# Designing a nanobody against ribosomal protein uS15

The target is small ribosomal subunit protein uS15 from Thermosipho africanus.

Target sequence: MNKEEIIKEFQIHEGDTGSTEVQIALLTARIKHLTEHLKKHPKDYHSRRGLMKLVGRRRKILKYLRNKDPESYKNVIQKLGLRK

Starting nanobody, numbered sequentially along the chain: EVQLQASGGGFVQPGGSLRLSCAASGYTSDFNAMGWFRQAPGKEREFVSAILTDVGDLTYYADSVKGRFTISRDNSKNTVYLQMNSLRAEDTATYYCAPVDLGSPDFTEVDYKYWGQGTQVTVSS

Structure prediction before any mutation:
Amino acid sequence: MNKEEIIKEFQIHEGDTGSTEVQIALLTARIKHLTEHLKKHPKDYHSRRGLMKLVGRRRKILKYLRNKDPESYKNVIQKLGLRK
Amino acid sequence: EVQLQASGGGFVQPGGSLRLSCAASGYTSDFNAMGWFRQAPGKEREFVSAILTDVGDLTYYADSVKGRFTISRDNSKNTVYLQMNSLRAEDTATYYCAPVDLGSPDFTEVDYKYWGQGTQVTVSS
Repeated sequence: MNKEEIIKEFQIHEGDTGSTEVQIALLTARIKHLTEHLKKHPKDYHSRRGLMKLVGRRRKILKYLRNKDPESYKNVIQKLGLRK
Repeated sequence: EVQLQASGGGFVQPGGSLRLSCAASGYTSDFNAMGWFRQAPGKEREFVSAILTDVGDLTYYADSVKGRFTISRDNSKNTVYLQMNSLRAEDTATYYCAPVDLGSPDFTEVDYKYWGQGTQVTVSS
């Protein structure tokens, strides 16, 4: 799914390209691509460090969303296949 | 305050199998990656295996255990497992679980405050 498709699926209103929900979805797509790279290149330490930064950033944003809008949080984690 | 409890150790013969479990009290999604480590008497603690907990697709293994050990996670129980097959005498050790920084080349940047008592694995004929 490309960036435009992700924005359309997770936007909270037409034109939303920067909301918390969209940011979580875009981060998840980047994490998945980097994970596939690291399956092929497991000793790429630079990319491993980058992956950990992305995972940490997504975790912080997810915590924020859960506190501010628990129903949106539940919807986002379900759509992305993330654990609760 | 999170405490990590490793369990499932025991006595087995060479070639046998055991499955270890690592369960956390509290909110485990605060840890991006979890790892297994072991320490035999008179030796330093060494890395065994690690898993990225959020997506579960990325795993790492020490060369000494590749092909014999499998790390996995049960998302519904917030539990990390280590399936140990084809066990050898040199696998005898106390096994520990802890959060791990996958960005560390040797997985050595571990916050030791989460280490519990571990679980003993003894492989002997």

Every structure and binding outcome here is a computed prediction, not a measurement.

## Design 1: S29K, F31E and P105V

The binder's S29 and F31, in CDR1, make backbone hydrogen bonds with target R59, while P105 in CDR3 rests against target Y45. Set against the starting sequence, this variant's predicted affinity comes out far behind. No reliable pose emerges, so the mutations can't be judged separately, and the start remains the parent sequence.

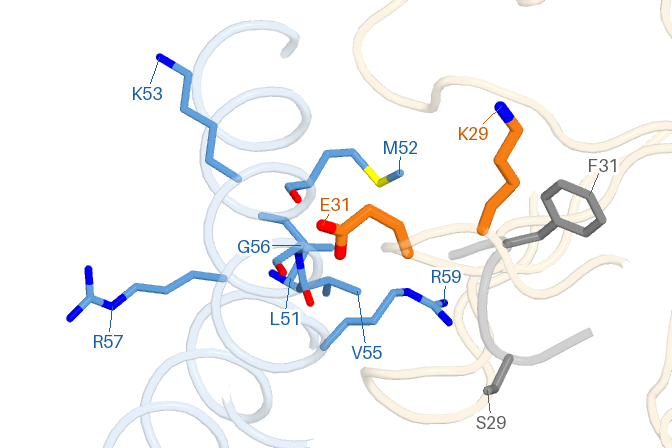
F31E and S29K overlaid on the parent pose near target V55 and R59, with old side chains gray, new ones orange and target residues blue. In every panel, a dashed line is a polar contact in that particular model; the discussion ignores those that don't recur across predictions.

## Design 2: S29F, N32Y and G103A

In CDR1, S29 and N32 hydrogen-bond to target R59, and N32 also touches target V55. G103 in CDR3 only grazes the target. The triple mutant is a stronger predicted hit and becomes the parent sequence.

F29 keeps the backbone bond and lies against R59. Y32 spreads over target M52, V55, G56 and R59, and A103 meets target R49. The rings probably help by covering nonpolar surface, including arginine's hydrocarbon stem, though this design can't apportion the credit.

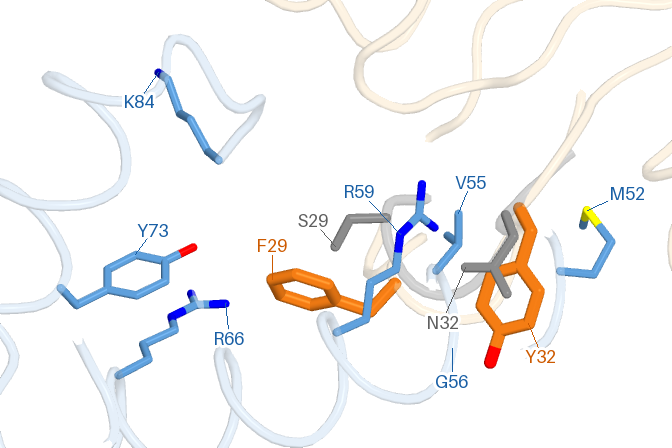
N32Y and S29F near target M52, V55, G56 and R59.

## Design 3: Y27W, Y32H and V55M

The binder's Y27 brushes target K63 and R66, Y32 covers the patch from target M52 to R59, and its own V55, in CDR2, sits against target T28, I31 and K32. Together, these mutations are predicted to be unfavorable for binding.

W27 hardly reaches the target, H32 holds only R59, and M55 only K32. Reduced nonpolar coverage is a plausible cause.

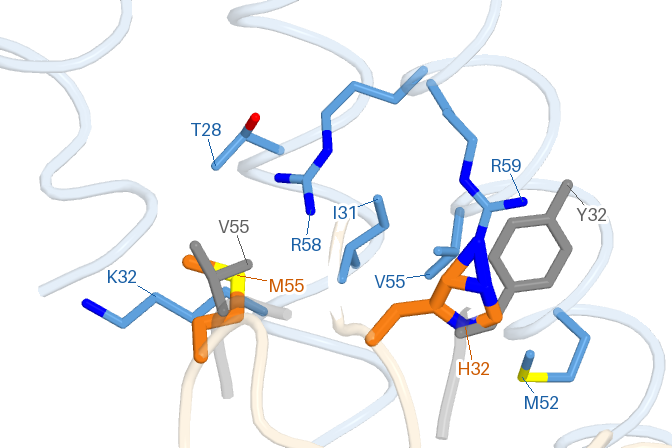
V55M and Y32H among target T28, I31, K32, M52 and R59.

## Design 4: Y32Q

The binder's Y32, lying across target M52, V55, G56 and R59, changes on its own. Compared with the parent sequence, the predicted outcome is a loss.

Q32 reaches most of the same residues and hydrogen-bonds to M52's backbone, but the binder's V55 slips off target T28 and K32. A broad ring seems to suit this patch better than a flexible amide.

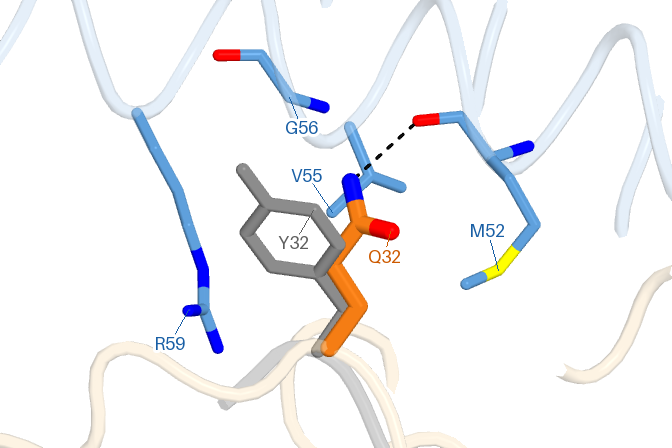
Y32Q beside target M52, V55, G56 and R59.

## Design 5: L58N

L58, in the binder's CDR2, nestles against target T35 and L38. With asparagine there, the binder is expected to bind far less avidly than the parent sequence.

There is no dependable pose to inspect. Asparagine is close to leucine in size but polar, which suggests that this spot needs a hydrophobic side chain.

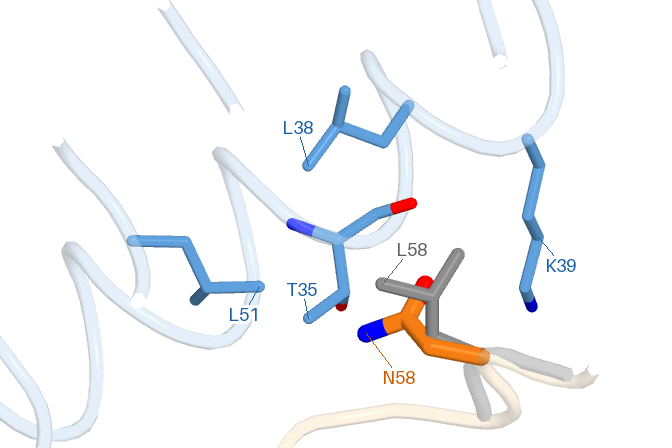
L58N overlaid on the parent pose near target T35, L38 and K39.

## Design 6: T53D, D54S and D101G

In CDR2, T53 makes backbone hydrogen bonds with target R59 and R83, while D54 touches target V55 and forms salt bridges with R58 and R59. D101 in CDR3 skims target M52. Predicted binding trails that of the parent sequence by a wide margin.

The binder shifts: D53 pairs with target R49, and S54 and G101 find no lasting partner. Moving the negative charge may have uprooted CDR2.

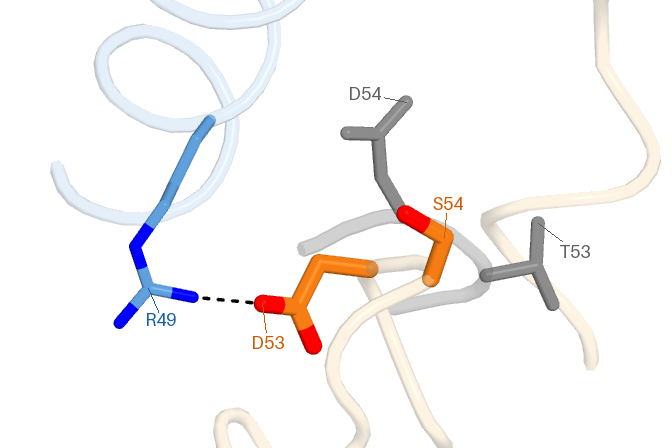
D54S and T53D near target R49, with the parent overlaid on the new pose.

## Design 7: T53I, D54E and V55P

These CDR2 mutations replace T53, bonded to target R59 and R83; D54, paired with target R58 and R59; and the binder's V55, which touches target T28, I31 and K32. The variant's predicted affinity comes out behind the parent's.

E54 keeps the R58 salt bridge, but I53 loses steady contact and P55 makes little. Retaining the charge apparently can't offset the other changes, and proline may also distort the loop.

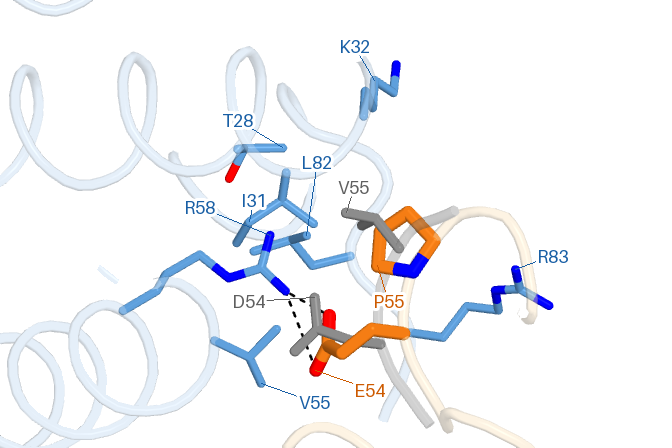
V55P and D54E near target T28, I31, K32 and R58.

## Design 8: F107Y

F107 in CDR3 leans on target R48, and tyrosine adds just a hydroxyl. This binder is a much weaker predicted hit than the parent sequence.

Y107 still leans on R48 and even hydrogen-bonds to it, while binder T53 loses its bond to target R59. These contacts don't explain so large a drop.

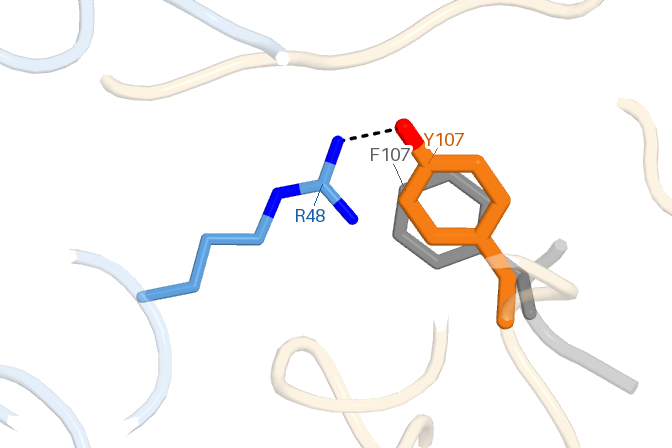
F107Y beside target R48.

## Design 9: G56L

G56 in the binder's CDR2 has only a glancing contact with target T35. G56L is predicted to be unfavorable for binding.

Leucine gains packing against target K32 and T35, but its neighbors pay: binder L52 leaves target L51, T53 loses target R59, and binder V55 leaves target T28. The loop may need glycine's small size or backbone freedom.

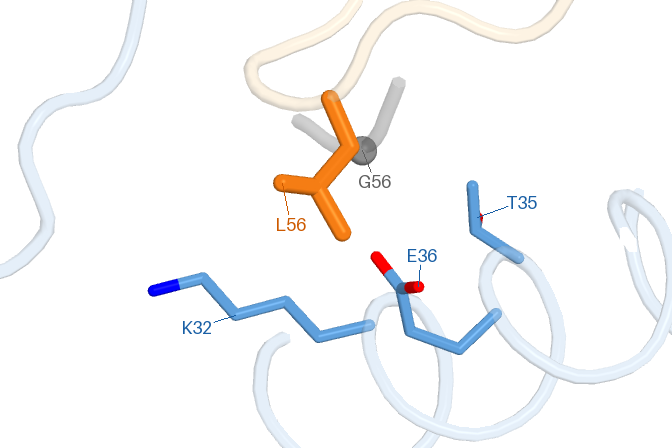
G56L near target K32, T35 and E36.

## Design 10: L52F

The binder's L52, also in CDR2, touches target L51. Against the parent sequence, the predicted outcome for L52F is a gain, and the mutation is carried forward.

F52 reaches target I31, T35, L51 and V55, so the larger ring probably fills a hydrophobic patch that leucine only partly covered. CDR1 adjusts too: D30 gains a salt bridge with target R59, F29 and F31 give up their backbone bonds to it, and Y32 leaves target M52.

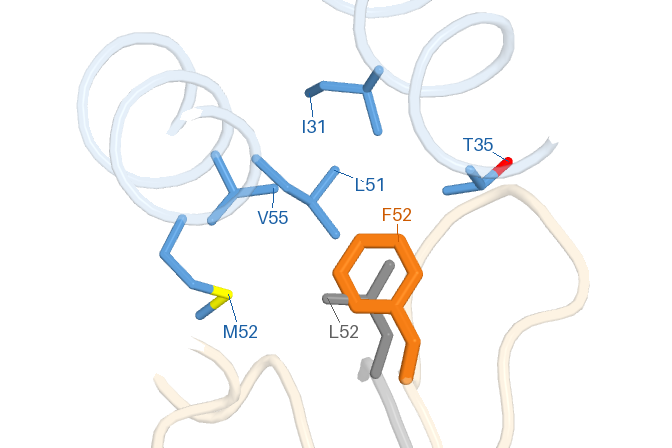
L52F among target I31, T35, L51 and V55.

## Design 11: Y27N, F31K and L102D

In the new parent, Y27 hydrogen-bonds to target R66, and F31's backbone to target R83. L102 in CDR3 packs against target M52 and makes a backbone bond with R48. The variant is expected to bind far less avidly.

N27 and K31 have no stable contacts, and D102 scarcely meets M52. A carboxylate beside methionine and a lysine near a basic surface are both plausible culprits.

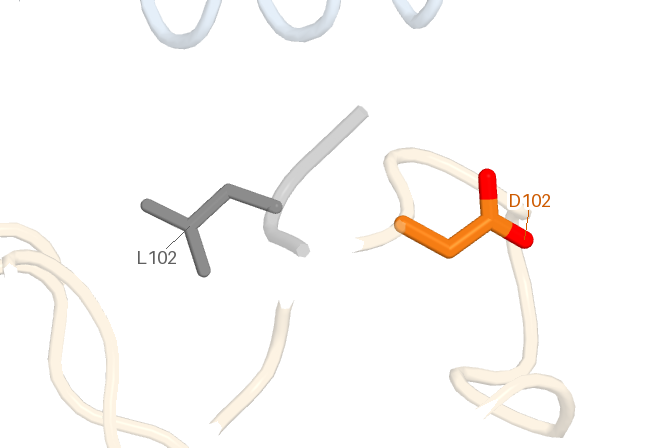
L102D, with the parent overlaid on the new pose and no target residue close enough to draw.

## Design 12: T28E, F52D and P105W

The binder's T28 makes a backbone bond with target R83, F52 covers the patch around target I31 and L51, and P105 touches target Y45. Modelled binding falls far short of the parent's.

No convincing pose is found. Burying aspartate in a hydrophobic patch would be costly, but the other mutations may contribute.

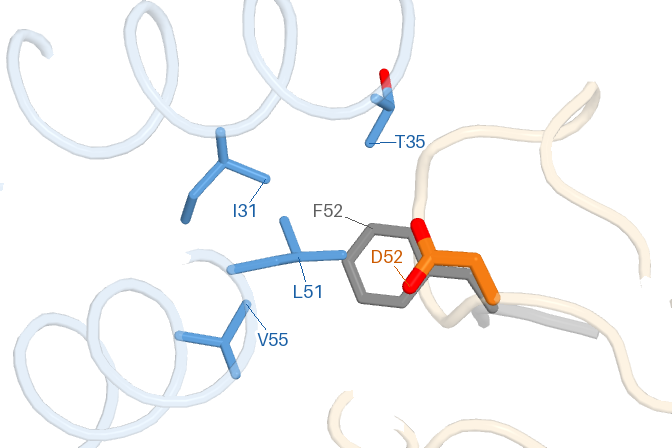
F52D overlaid on the parent pose near target I31, T35, L51 and V55.

## Design 13: Y27S, F29S and D30E

In CDR1, Y27 bonds to target R66, F29 lies against target R59, K63 and K84, and D30 pairs with R59. The variant's predicted affinity comes out about even with the parent sequence, which stays in place.

S27 and E30 make no steady contact, and S29 only brushes the target. Shedding so much at little cost suggests that these side chains aren't essential, at least with F52 present.

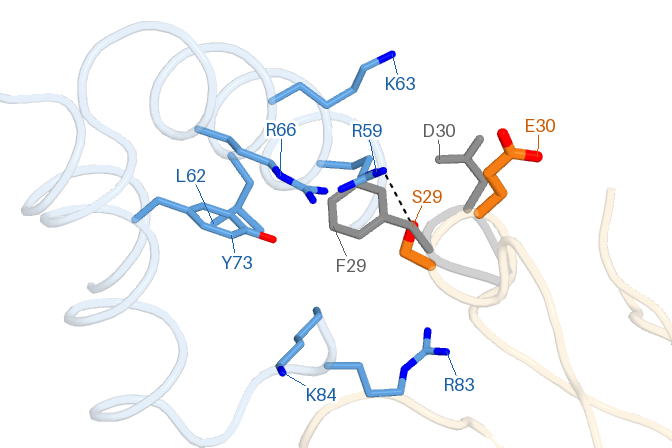
F29S and D30E near target R59, K63 and K84.

## Design 14: F29Y, F52Y and D54W

The binder's F29 touches target R59, K63 and K84, F52 sits on the patch around target L51, and D54 pairs with target R58. This combination is a far weaker predicted hit.

It yields no trustworthy pose. Trading the salt bridge for a bulky ring could be responsible, as could a hydroxyl pushed into the hydrophobic patch.

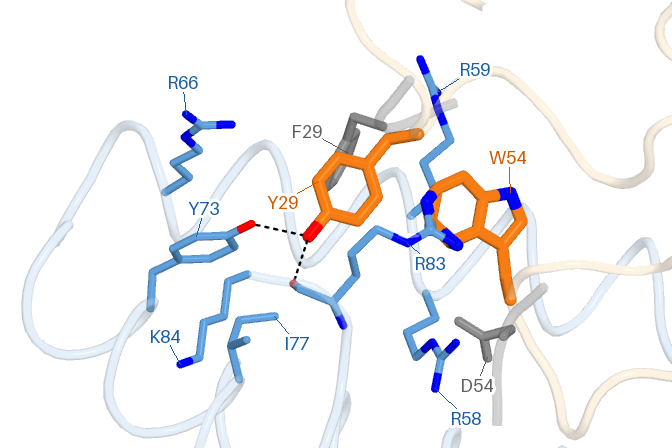
F29Y and D54W near target R58, R59 and R83.

## Design 15: F29Y, D30Q and V55D

The binder's F29 and D30 both contact target R59, and its V55 rests on target T28, I31 and K32. These mutations are predicted to be strongly unfavorable for binding.

The pose moves. Y29 makes a backbone bond with R59, Q30 barely reaches it, and D55 turns to target R58, while F52 loses target I31 and T35. The new salt bridge may come at the expense of hydrophobic packing.

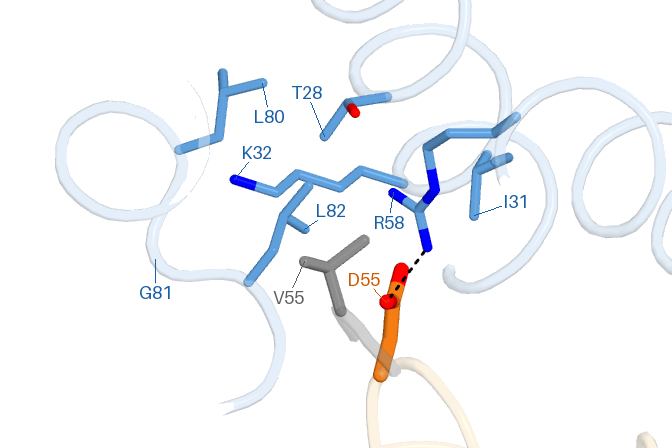
V55D near target T28, I31, K32 and R58.

## Design 16: A103G

A103 in CDR3 touches target R49, and this mutation restores the original glycine. The predicted outcome is a wash, so the parent sequence keeps alanine.

G103 only skims target R48, R49 and M52. The methyl group seems to matter little, which points to the CDR1 mutations as the likelier source of design 2's gain.

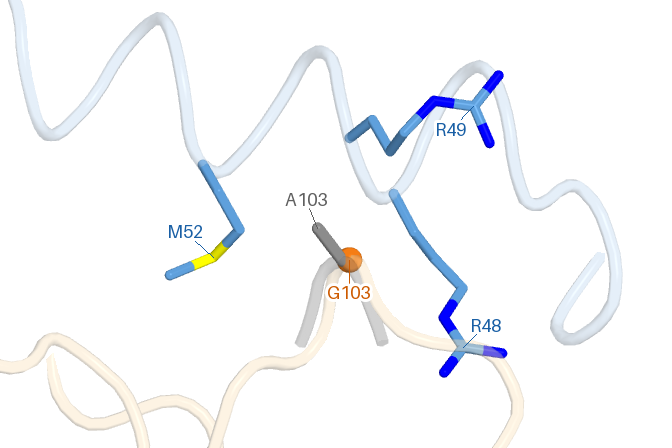
A103G near target R48, R49 and M52.

## Design 17: L58M, L102I and F107E

The binder's L58 touches target L38 and K39, L102 contacts target R48 and M52, and F107 leans on R48. The variant is expected to bind much less avidly than the parent sequence.

No pose is reliable enough to read. F107E is the most drastic chemical change, and a possible salt bridge may be a poor substitute for the ring, but the effects can't be separated.

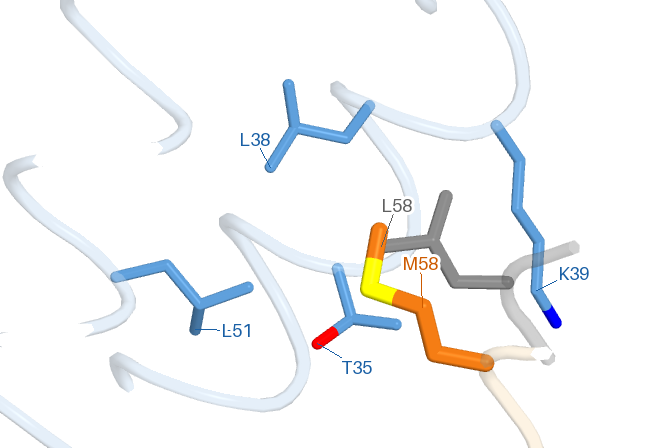
L58M near target T35, L38, K39 and L51.

## Design 18: D54Q

The binder's D54, which forms a salt bridge with target R58, becomes a longer, neutral amide. Predicted binding trails the parent's badly.

The variant has no credible pose. The negative charge probably anchors CDR2: every design that removes it drops sharply, whereas the one with glutamate falls less.

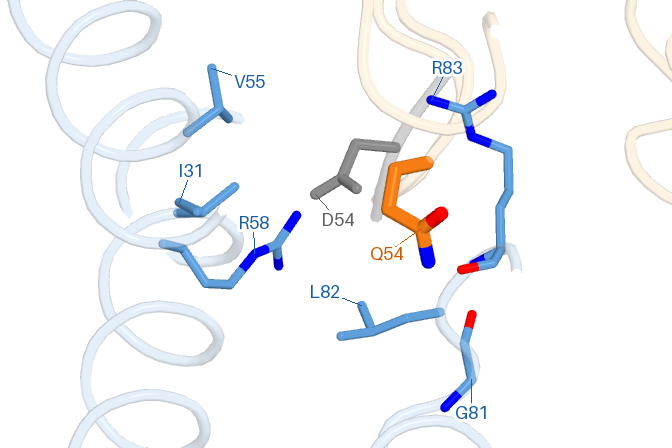
D54Q overlaid on the parent pose near target R58 and R83.

## What this target wants

The best sequence is design 10, which carries S29F, N32Y, L52F and G103A. It is predicted to bind far better than the start, with moderate confidence in the modelled interface.

Final sequence: EVQLQASGGGFVQPGGSLRLSCAASGYTFDFYAMGWFRQAPGKEREFVSAIFTDVGDLTYYADSVKGRFTISRDNSKNTVYLQMNSLRAEDTATYYCAPVDLASPDFTEVDYKYWGQGTQVTVSS

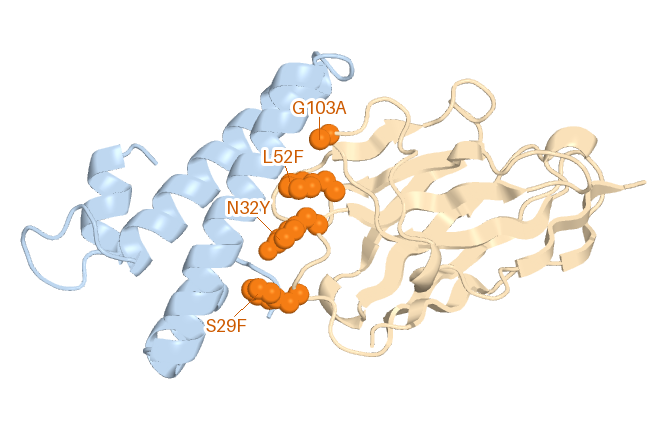
The final complex, with the target pale blue, the binder pale orange and side chains that differ from the start as orange spheres.

The predictions favor a binder that covers the target's nonpolar helical surface and meets its arginines in the right places. CDR2 carries much of this: phenylalanine at 52 against target I31, T35, L51 and V55, aspartate at 54 against target R58, glycine at 56, and hydrophobic leucine at 58 against target L38. Valine at binder position 55 also looks worth keeping, though it only changes alongside other mutations.

Elsewhere, the predictions favor tyrosine at binder position 32, over target V55 and R59, and phenylalanine at 107, against target R48. Binder positions 27, 29, 30 and 103 appear more forgiving.

They argue against neutralizing D54, putting polar side chains on the hydrophobic contacts, or adding bulk at 56. Even on this basic target, an extra salt bridge or hydrogen bond is no guarantee of better predicted binding, particularly when it displaces existing packing.